# A minibinder for an SsgA family regulator

The starting design is a helical minibinder of 79 residues that sits against a Streptomyces sporulation and cell division regulator of the SsgA family. All structures and effects on binding here are computed, not measured.

Target sequence: MPYGSPVRRPGTGTAAGPRMSHEEPAATPPLRSTAWLCTAHLMLHAVTAGRSYPVPACLAYSAEDPYAIYLDSHSDSDSPVTWELSRELLTAGTTRRAGAGAVIVYPGHGDDADSTYLLLTGHDDSGETDTALLRAQTSDVEAFLRWTEHIVPPGQEGDHLDMDSVIRQLLEHGPES

Starting design: FDRSKIVAMFRRGYEELAPFLTEEGRELLKEVVEALERGDFERAERILNDERLENAVKKTGMYNVESQYRFLKQLVRLR

Here is the predicted structure of the unmutated complex.
């Protein structure tokens, strides 16, 4: 379902992309940049012990890591928690249980069919397992994914990385005058 | 939720949405921020639920605009 038009995006690599942002794409190793092509704020709900609590969050997508979606939970906090999710996994999880280990994504059912759940496992400083269950509105997740897919279609992530790598190498080494 | 953080999130939301809104939509959303800066959450919520602002958002047809608008409506109720 088309939920909206693709928006102008921050630039990537050489072309600086279609957005006029000058959030300098890094031309240095590491090649990863915090220049986000897509960002969307959303309200998640942390689910625990039969209760749920609102959690302001942000989804983000970067051309320099085109296979991943970044989720910043507690985006209202000085100490937000950032999760890296496979775009393919997040997509699959909106319709069926997907993933294993640290990231599991699954849809709700019945009265909860409009929700997508993210079961996220990490380790605290003492090495103890810490698991969070976050509920998202499925339509929000799907619309964000569709936006990213308009920019970097699934299956073309490698093509995008190849071009970015060539451009970054040219910028980093200044091969010509 | 910290009231000052809610206001800060709304100012960021205004700045992110403003380039995509009509002049009327920008003025309405600016009034929301100003109301929150005065602590008038009731007025802010009333303006956020105003059909004029909702229509201005929907006219954009843009996911990030509509999504952020929905987020702000949820946020104002957490006060």
């Amino acid at each position: 379902m088309p939920y909206g038009s693709p928006v102008r995006r921050p630039g990537t690599g050489t072309a600086a992309g279609p957005r006029m942002s000058h959030e300098e794409p890094a031309a240095t190793p590491p090649l990863r940049s915090t220049a986000w092509l897509c960002t969307a704020h959303l309200m998640l709900h942390a689910v625990t012990a039969g209760r749920s609590y609102p959690v302001p969050a942000c989804l983000a997508y970067s051309a320099e890591d085109p296979y991943a979606i970044y989720l910043d939970s507690h985006s209202d906090s000085d100490s937000p928690v950032t999760w890296e999710l496979s775009r393919e996994l997040l997509t699959a999880g909106t319709t069926r249980r997907a993933g294993a280990g640290a990231v599991i994504v699954y849809p709700g059912h019945g009265d909860d069919a409009d929700s997508t759940y993210l079961l996220l496992t990490g380790h605290d400083d003492s090495g103890e397992t810490d698991t969070a269950l976050l509920r998202a509105q499925t339509s929000d997740v799907e619309a964000f994914l569709r936006w990213t897919e308009h920019i970097v279609p699934p299956g073309q992530e490698g093509d995008h990385l190849d071009m970015d790598s060539v451009i970054r190498q040219l910028l980093e080494h200044g091969p010509e005058s | 939720f910290d009231r000052s953080k809610i206001v800060a999130m709304f100012r960021r939301g205004y700045e992110e949405l403003a380039p995509f809104l009509t002049e009327e939509g920008r003025e309405l959303l600016k009034e929301v921020v100003e109301a929150l800066e005065r602590g008038d959450f009731e007025r802010a919520e009333r303006i956020l639920n105003d059909e004029r602002l909702e229509n201005a958002v929907k006219k954009t047809g843009m996911y990030n605009v509509e999504s952020q608008y929905r987020f702000l409506k949820q946020l104002v109720r957490l006060r």

Binder helix 5 supplies most of the interface. Its Q68, F71, Q74 and L78 lie across target strand residues H41, L42, M43, P54 and P56, while its Y63, N64 and R70 meet the target helix bearing D140, A143 and W147. The binder's N-terminus and helix 1 also reach the strands.

## Position 63 and the target helix

Round 1 introduces R12E and Y63F, and the design becomes a far tighter predicted binder. Position 12 gives up its contact with target H41. Where Y63 rested on target A143 and W147, F63 nestles among target A40, D140, A143 and F144, a largely nonpolar patch that may suit a ring without a hydroxyl. The pose shifts, adding hydrogen bonds from binder K5 to the target S77 backbone and from binder Q68 to target H41. Both substitutions carry forward, and neither can be credited alone.

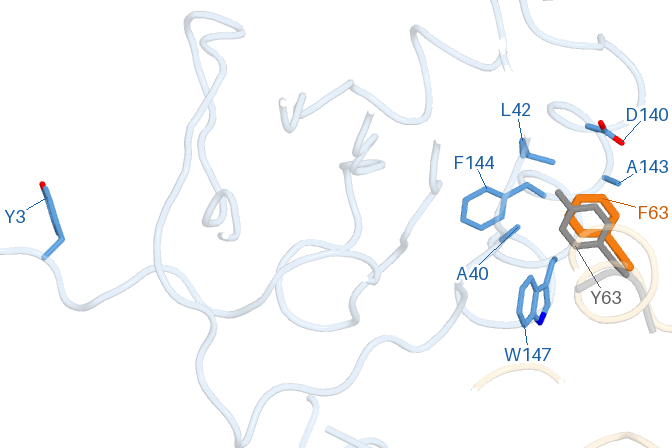
Y63F near target A40, D140, A143 and F144, with the old side chain gray, the new one orange and target residues blue. Throughout, dashed lines are the polar contacts of just the one model drawn; the description keeps to bonds found in a majority of the models.

Round 2 pairs M9W with F63Y, and the predicted consequence is a loss of binding. W9 keeps the methionine's contact with target P56 and adds target H74. The restored tyrosine leaves target A40, D140 and F144 for its earlier place on A143 and W147, which may explain the loss, although the bulky tryptophan could contribute.

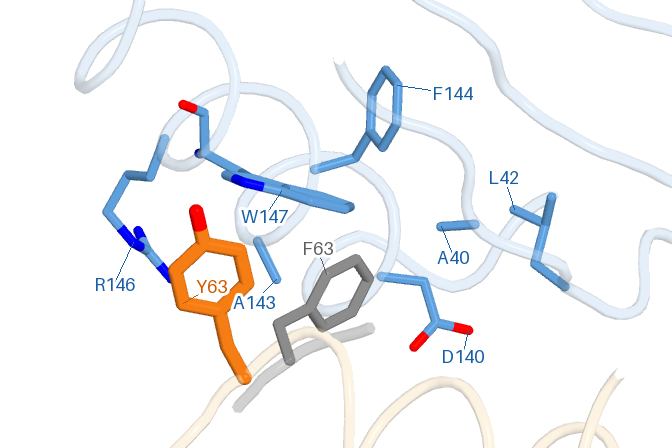
F63Y beside target A40, A143, F144 and W147.

## Helix 5 and the neighboring N-terminus

In round 3, the computed result for R70Q with L75I is a large loss. Previously, R70 formed a salt bridge with target D140 and L75 leaned on target M43. The variant cannot be placed reliably, but neutral glutamine cannot preserve that charge pair, a plausible cause.

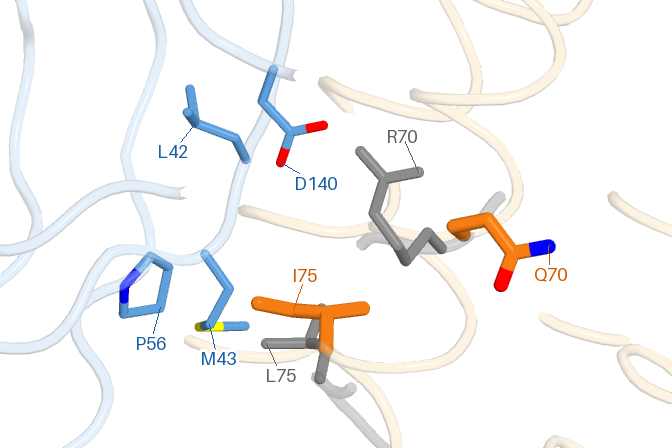
L75I and R70Q with target M43 and D140.

When round 4 puts F63L and S67D into the best design so far, predicted binding is greatly weakened. No dependable pose emerges. Leucine removes the ring lying against target F144, and aspartate brings a charge where serine only grazed target A40, H41 and L42. Burying that charge could be costly.

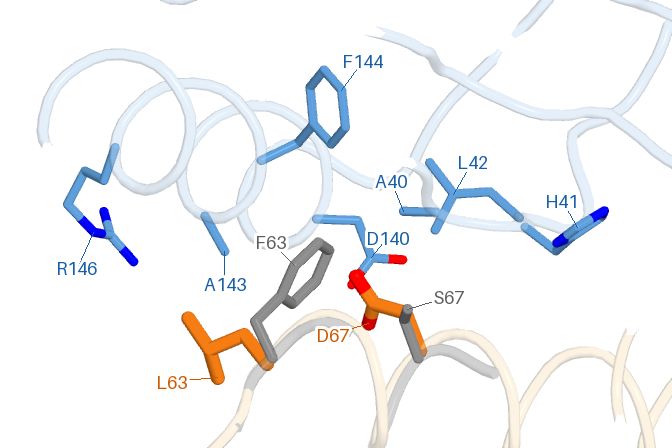
F63L and S67D overlaid on the earlier pose, near target A40, L42, D140 and F144.

In round 5, the F1Y and K5R variant's predicted affinity decreases. F1 covered target P56, H74 and S75, whereas Y1 keeps P56 and hydrogen-bonds to the target P54 backbone. R5 loses the lysine's hydrogen bond to target S77 and merely brushes that loop. The new bond apparently fails to offset these losses.

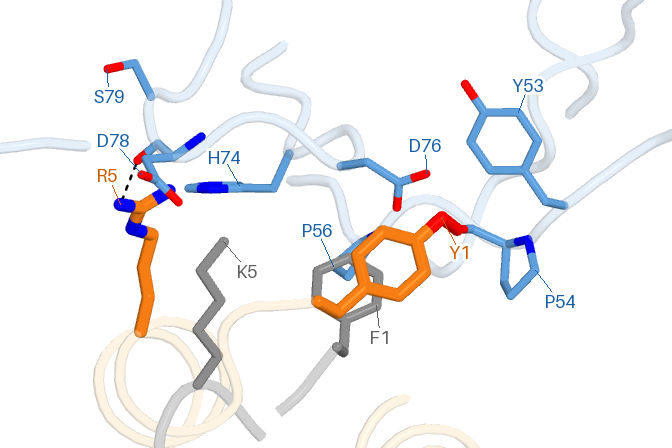
F1Y and K5R near target P54, P56, H74 and D78.

With F1Y and R70D in round 6, the design becomes a far weaker predicted binder. Its placement is uncertain, but aspartate puts a negative charge where arginine paired with target D140, so attraction may turn into repulsion. The tyrosine's share is unknown.

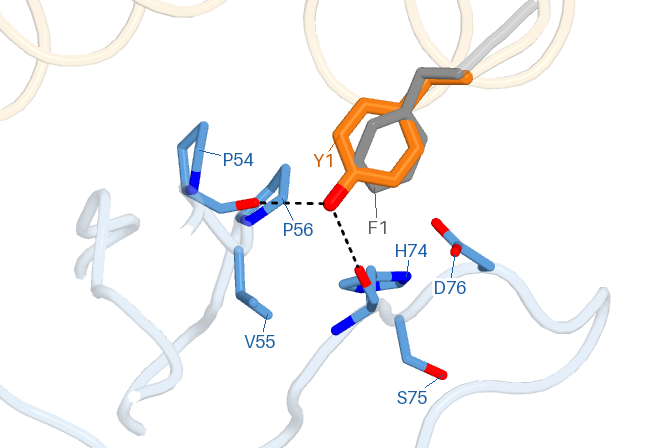
F1Y beside target P54, P56, H74 and S75.

Round 7 combines E16V, F71M, L75S and L78K, at a large predicted cost to binding. There is no trustworthy pose to inspect. Valine cannot reproduce the E16 hydrogen bond to target H41, and the other substitutions alter the hydrophobic face covering target L42, M43, P54 and P56. Serine and lysine probably suit that nonpolar surface poorly.

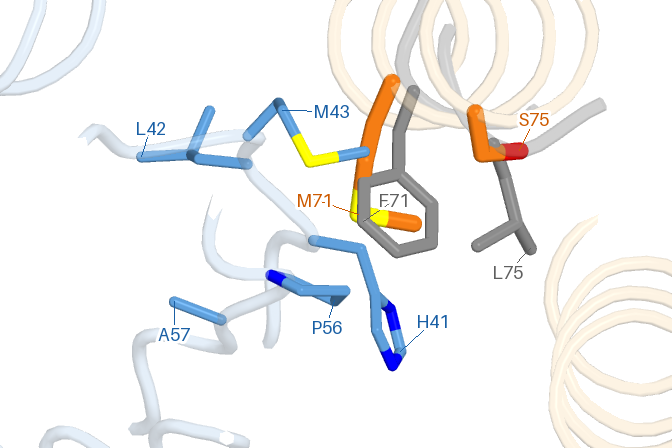
F71M and L75S overlaid on the earlier pose, near target H41, M43 and P56.

For F1R with F71L in round 8, the prediction is a large loss. Both phenylalanines touched target P56, and F71 also spanned target H41, L42 and M43. The new contacts are unresolved, though leucine may be too small to replace so broad a ring.

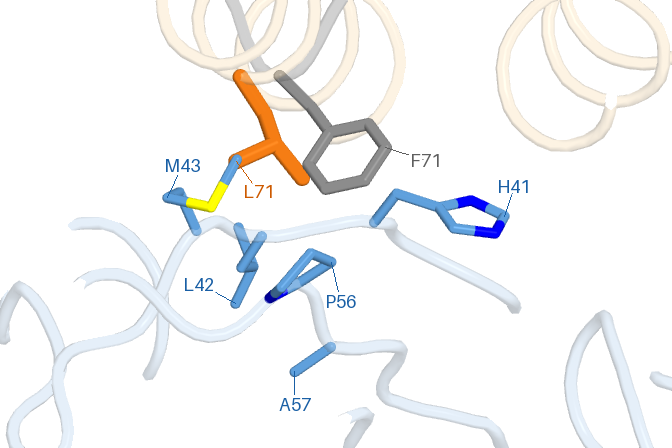
F71L overlaid on the earlier pose, near target H41, L42, M43 and P56.

When round 9 introduces E12R, Q68F, R70K and F71M, modelled binding weakens sharply. F68 still touches target H41 but lacks the glutamine's hydrogen bond, and M71 no longer reaches target P56. K70 keeps the salt bridge to target D140 and adds a hydrogen bond to target Q137, while R12 only skims target H74. As the pose shifts, binder F1 gains target P54 and binder L78 loses target M43. Poorer coverage of the strands may be the cause.

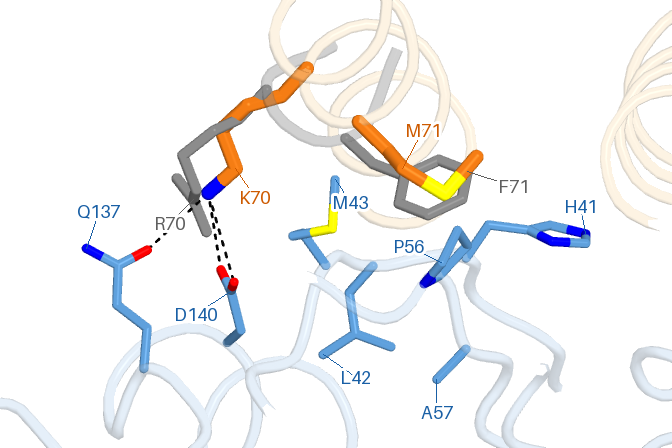
F71M and R70K with target M43, P56, Q137 and D140.

In round 10, the F1M and S67D variant's computed affinity falls steeply. Methionine replaces the ring on target P56, H74 and S75, and no reliable arrangement is found. The resemblance to round 4 casts suspicion on aspartate at binder position 67, beside the target strand.

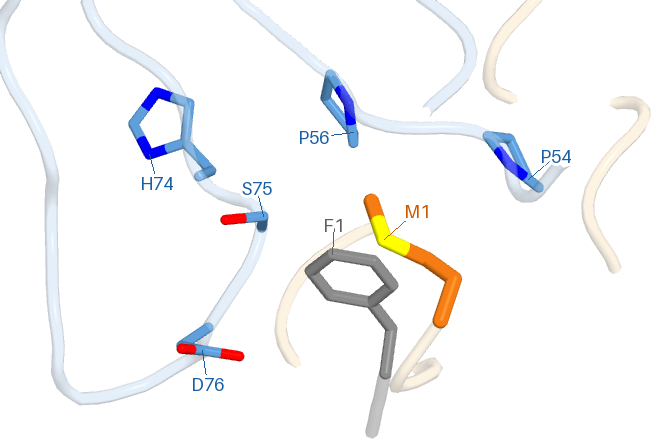
F1M near target P56, H74 and S75.

With E12R and F63E in round 11, the design is predicted to bind about as tightly as before. Neither residue at position 12 holds a steady contact. E63 retains target A143 and trades the ring's other contacts for a salt bridge with target R146. In the shifted pose, binder S67 hydrogen-bonds to target D140, binder Q68 meets target A40 and moves its hydrogen bond to the H41 backbone, and binder K5 releases target S77. The polar gains seem to balance the losses, and the round 1 design stays in place.

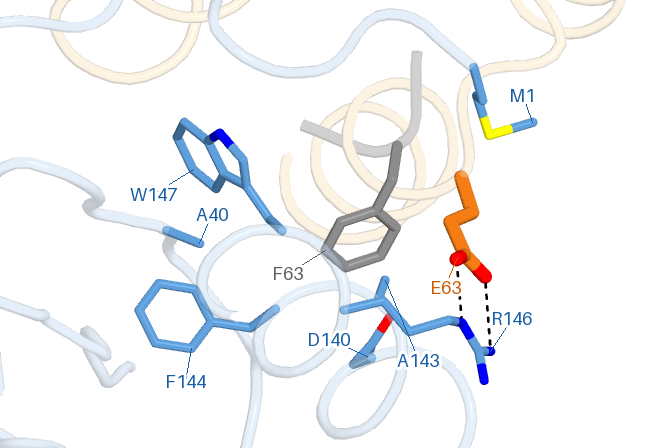
F63E beside target A143, F144 and R146.

Round 12 brings K5F, R70Y, Q74A and L78R, and the expected consequence is a large loss of binding. The variant has no clear placement. It removes the side chains that bonded to target S77 and D140, shortens one resting on target M43, and puts a charge where leucine covered target M43 and P54. Any of these could matter.

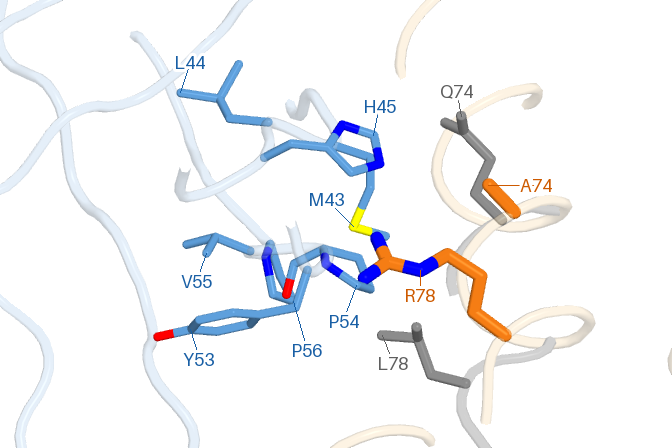
L78R and Q74A overlaid on the earlier pose, near target M43, P54 and P56.

## The N-terminal edge

In round 13, the prediction for F1M with R3E is a gain in binding. M1 keeps only target P56 of the phenylalanine's partners, position 3 has no lasting contact either way, and binder K5 loses its hydrogen bond to target S77. These contacts do not explain the gain. Both substitutions join the best design so far.

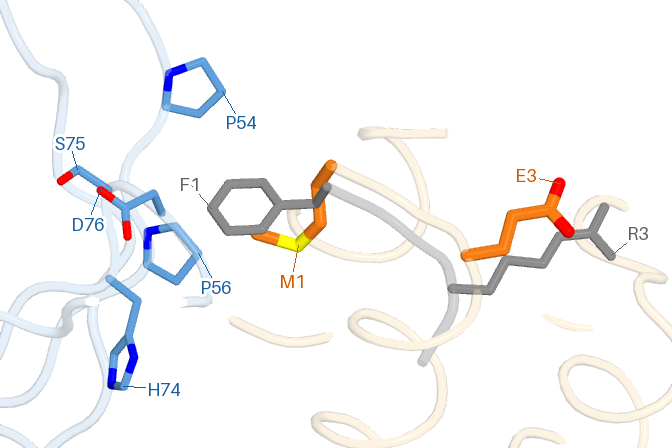
F1M and R3E near target P56, H74 and S75.

## Along the target strands

When round 14 adds S67N and L78M, predicted binding is greatly weakened. M78 keeps the leucine's contacts with target M43 and P54 and adds P56. N67, like the serine, only grazes the target, but binder F63 loses target A40, D140 and F144. The larger asparagine may be displacing that ring.

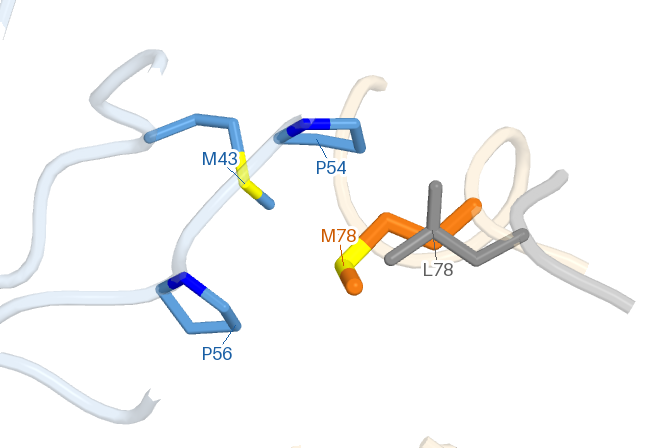
L78M against target M43, P54 and P56.

In round 15, the K5S and L78V variant's modelled affinity decreases. S5 loses the lysine's faint contact with target S77, and V78 holds target P54 but not M43, perhaps because valine is too short. The pose shifts and binder S67 gains a hydrogen bond to the target H41 backbone, apparently without making up the difference.

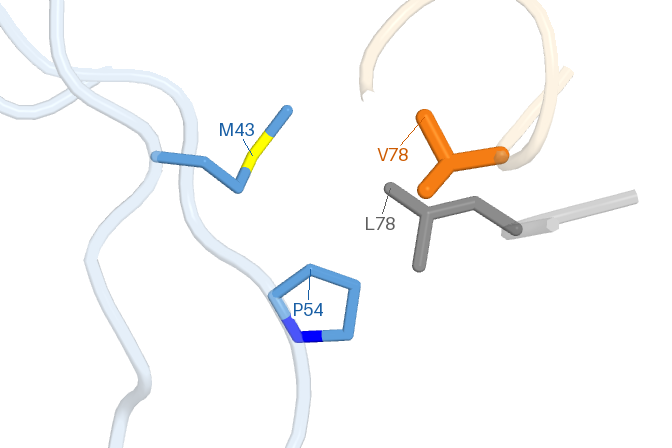
L78V beside target M43 and P54.

Once round 16 introduces E16F and L75Y, the design becomes a far weaker predicted binder. Phenylalanine cannot keep the glutamate's hydrogen bond to target H41, and tyrosine adds bulk where leucine just reached target M43. Crowding is possible, but there is no reliable pose to show it.

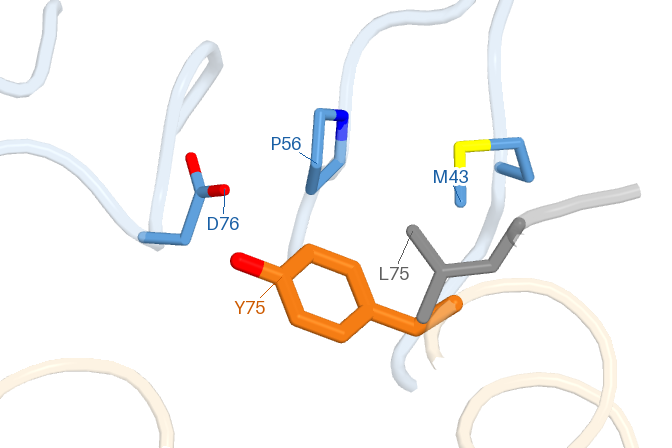
L75Y near target M43, P56 and D76.

Round 17 combines N64T, R70M, F71Q and L78P, and computed binding suffers a large loss. The original side chains engaged target W147, D140 and the strands, and their replacements cannot be located with confidence. Methionine lacks arginine's charge, glutamine makes a hydrophobic position polar, and proline may distort the end of helix 5.

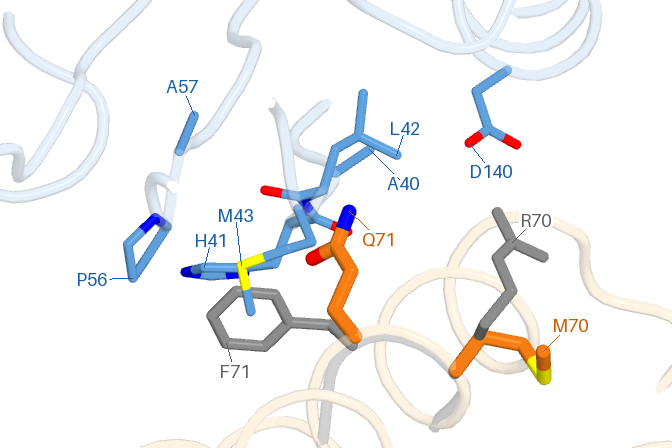
F71Q and R70M overlaid on the earlier pose, near target H41, M43, P56 and D140.

## Outside the contact surface

For D2S, G13A, E54A and M62L in round 18, the prediction is a gain in binding. None of these positions touches the target steadily before or after, so contacts offer no explanation. Alanine in place of glycine may stabilize helix 1, but that effect is not isolated. All four are kept.

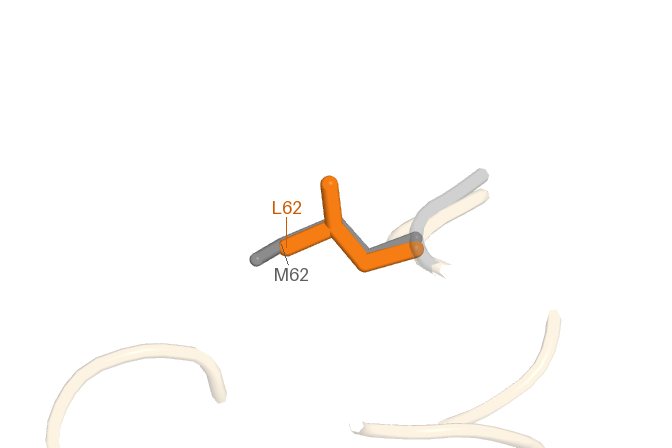
M62L, with no target residue close enough to be drawn.

## The whole interface

The round 18 design is the best overall and is predicted to bind far better than the start. It carries F1M, D2S, R3E, R12E, G13A, E54A, M62L and Y63F.

Final design: MSESKIVAMFREAYEELAPFLTEEGRELLKEVVEALERGDFERAERILNDERLANAVKKTGLFNVESQYRFLKQLVRLR

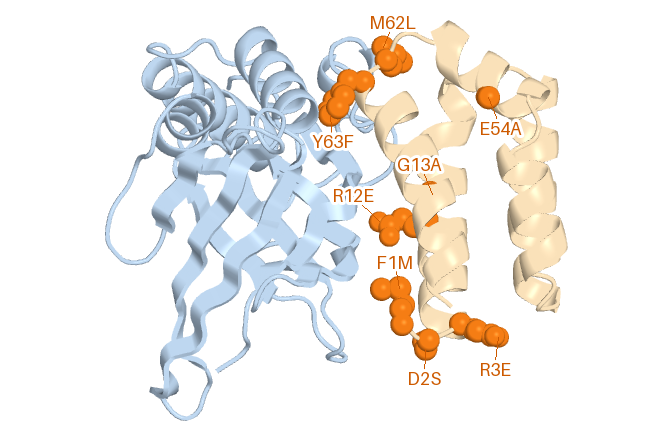
The final complex, with the target pale blue, the binder pale orange and side chains that differ from the start as orange spheres.

The predictions favor a hydrophobic face on helix 5 supported by polar contacts, although every round changes several residues, so individual roles are inferred. Against the target strands, they favor aromatic binder F71 over target H41, L42, M43 and P56, with binder Q74 and L78 covering target M43. Binder E16 and Q68 supply hydrogen bonds to target H41.

Against the target helix, they favor positively charged binder R70 opposite target D140, binder N64 on target W147, and binder F63 by target A143 and F144. Glutamate at 63, alongside E12R, fares about as well and pairs with target R146.

Binder position 67 appears best kept small and neutral. The predictions argue against aspartate or asparagine there, against removing the charge at 70 or the ring at 71, and against polar or charged replacements for the leucines at 75 and 78.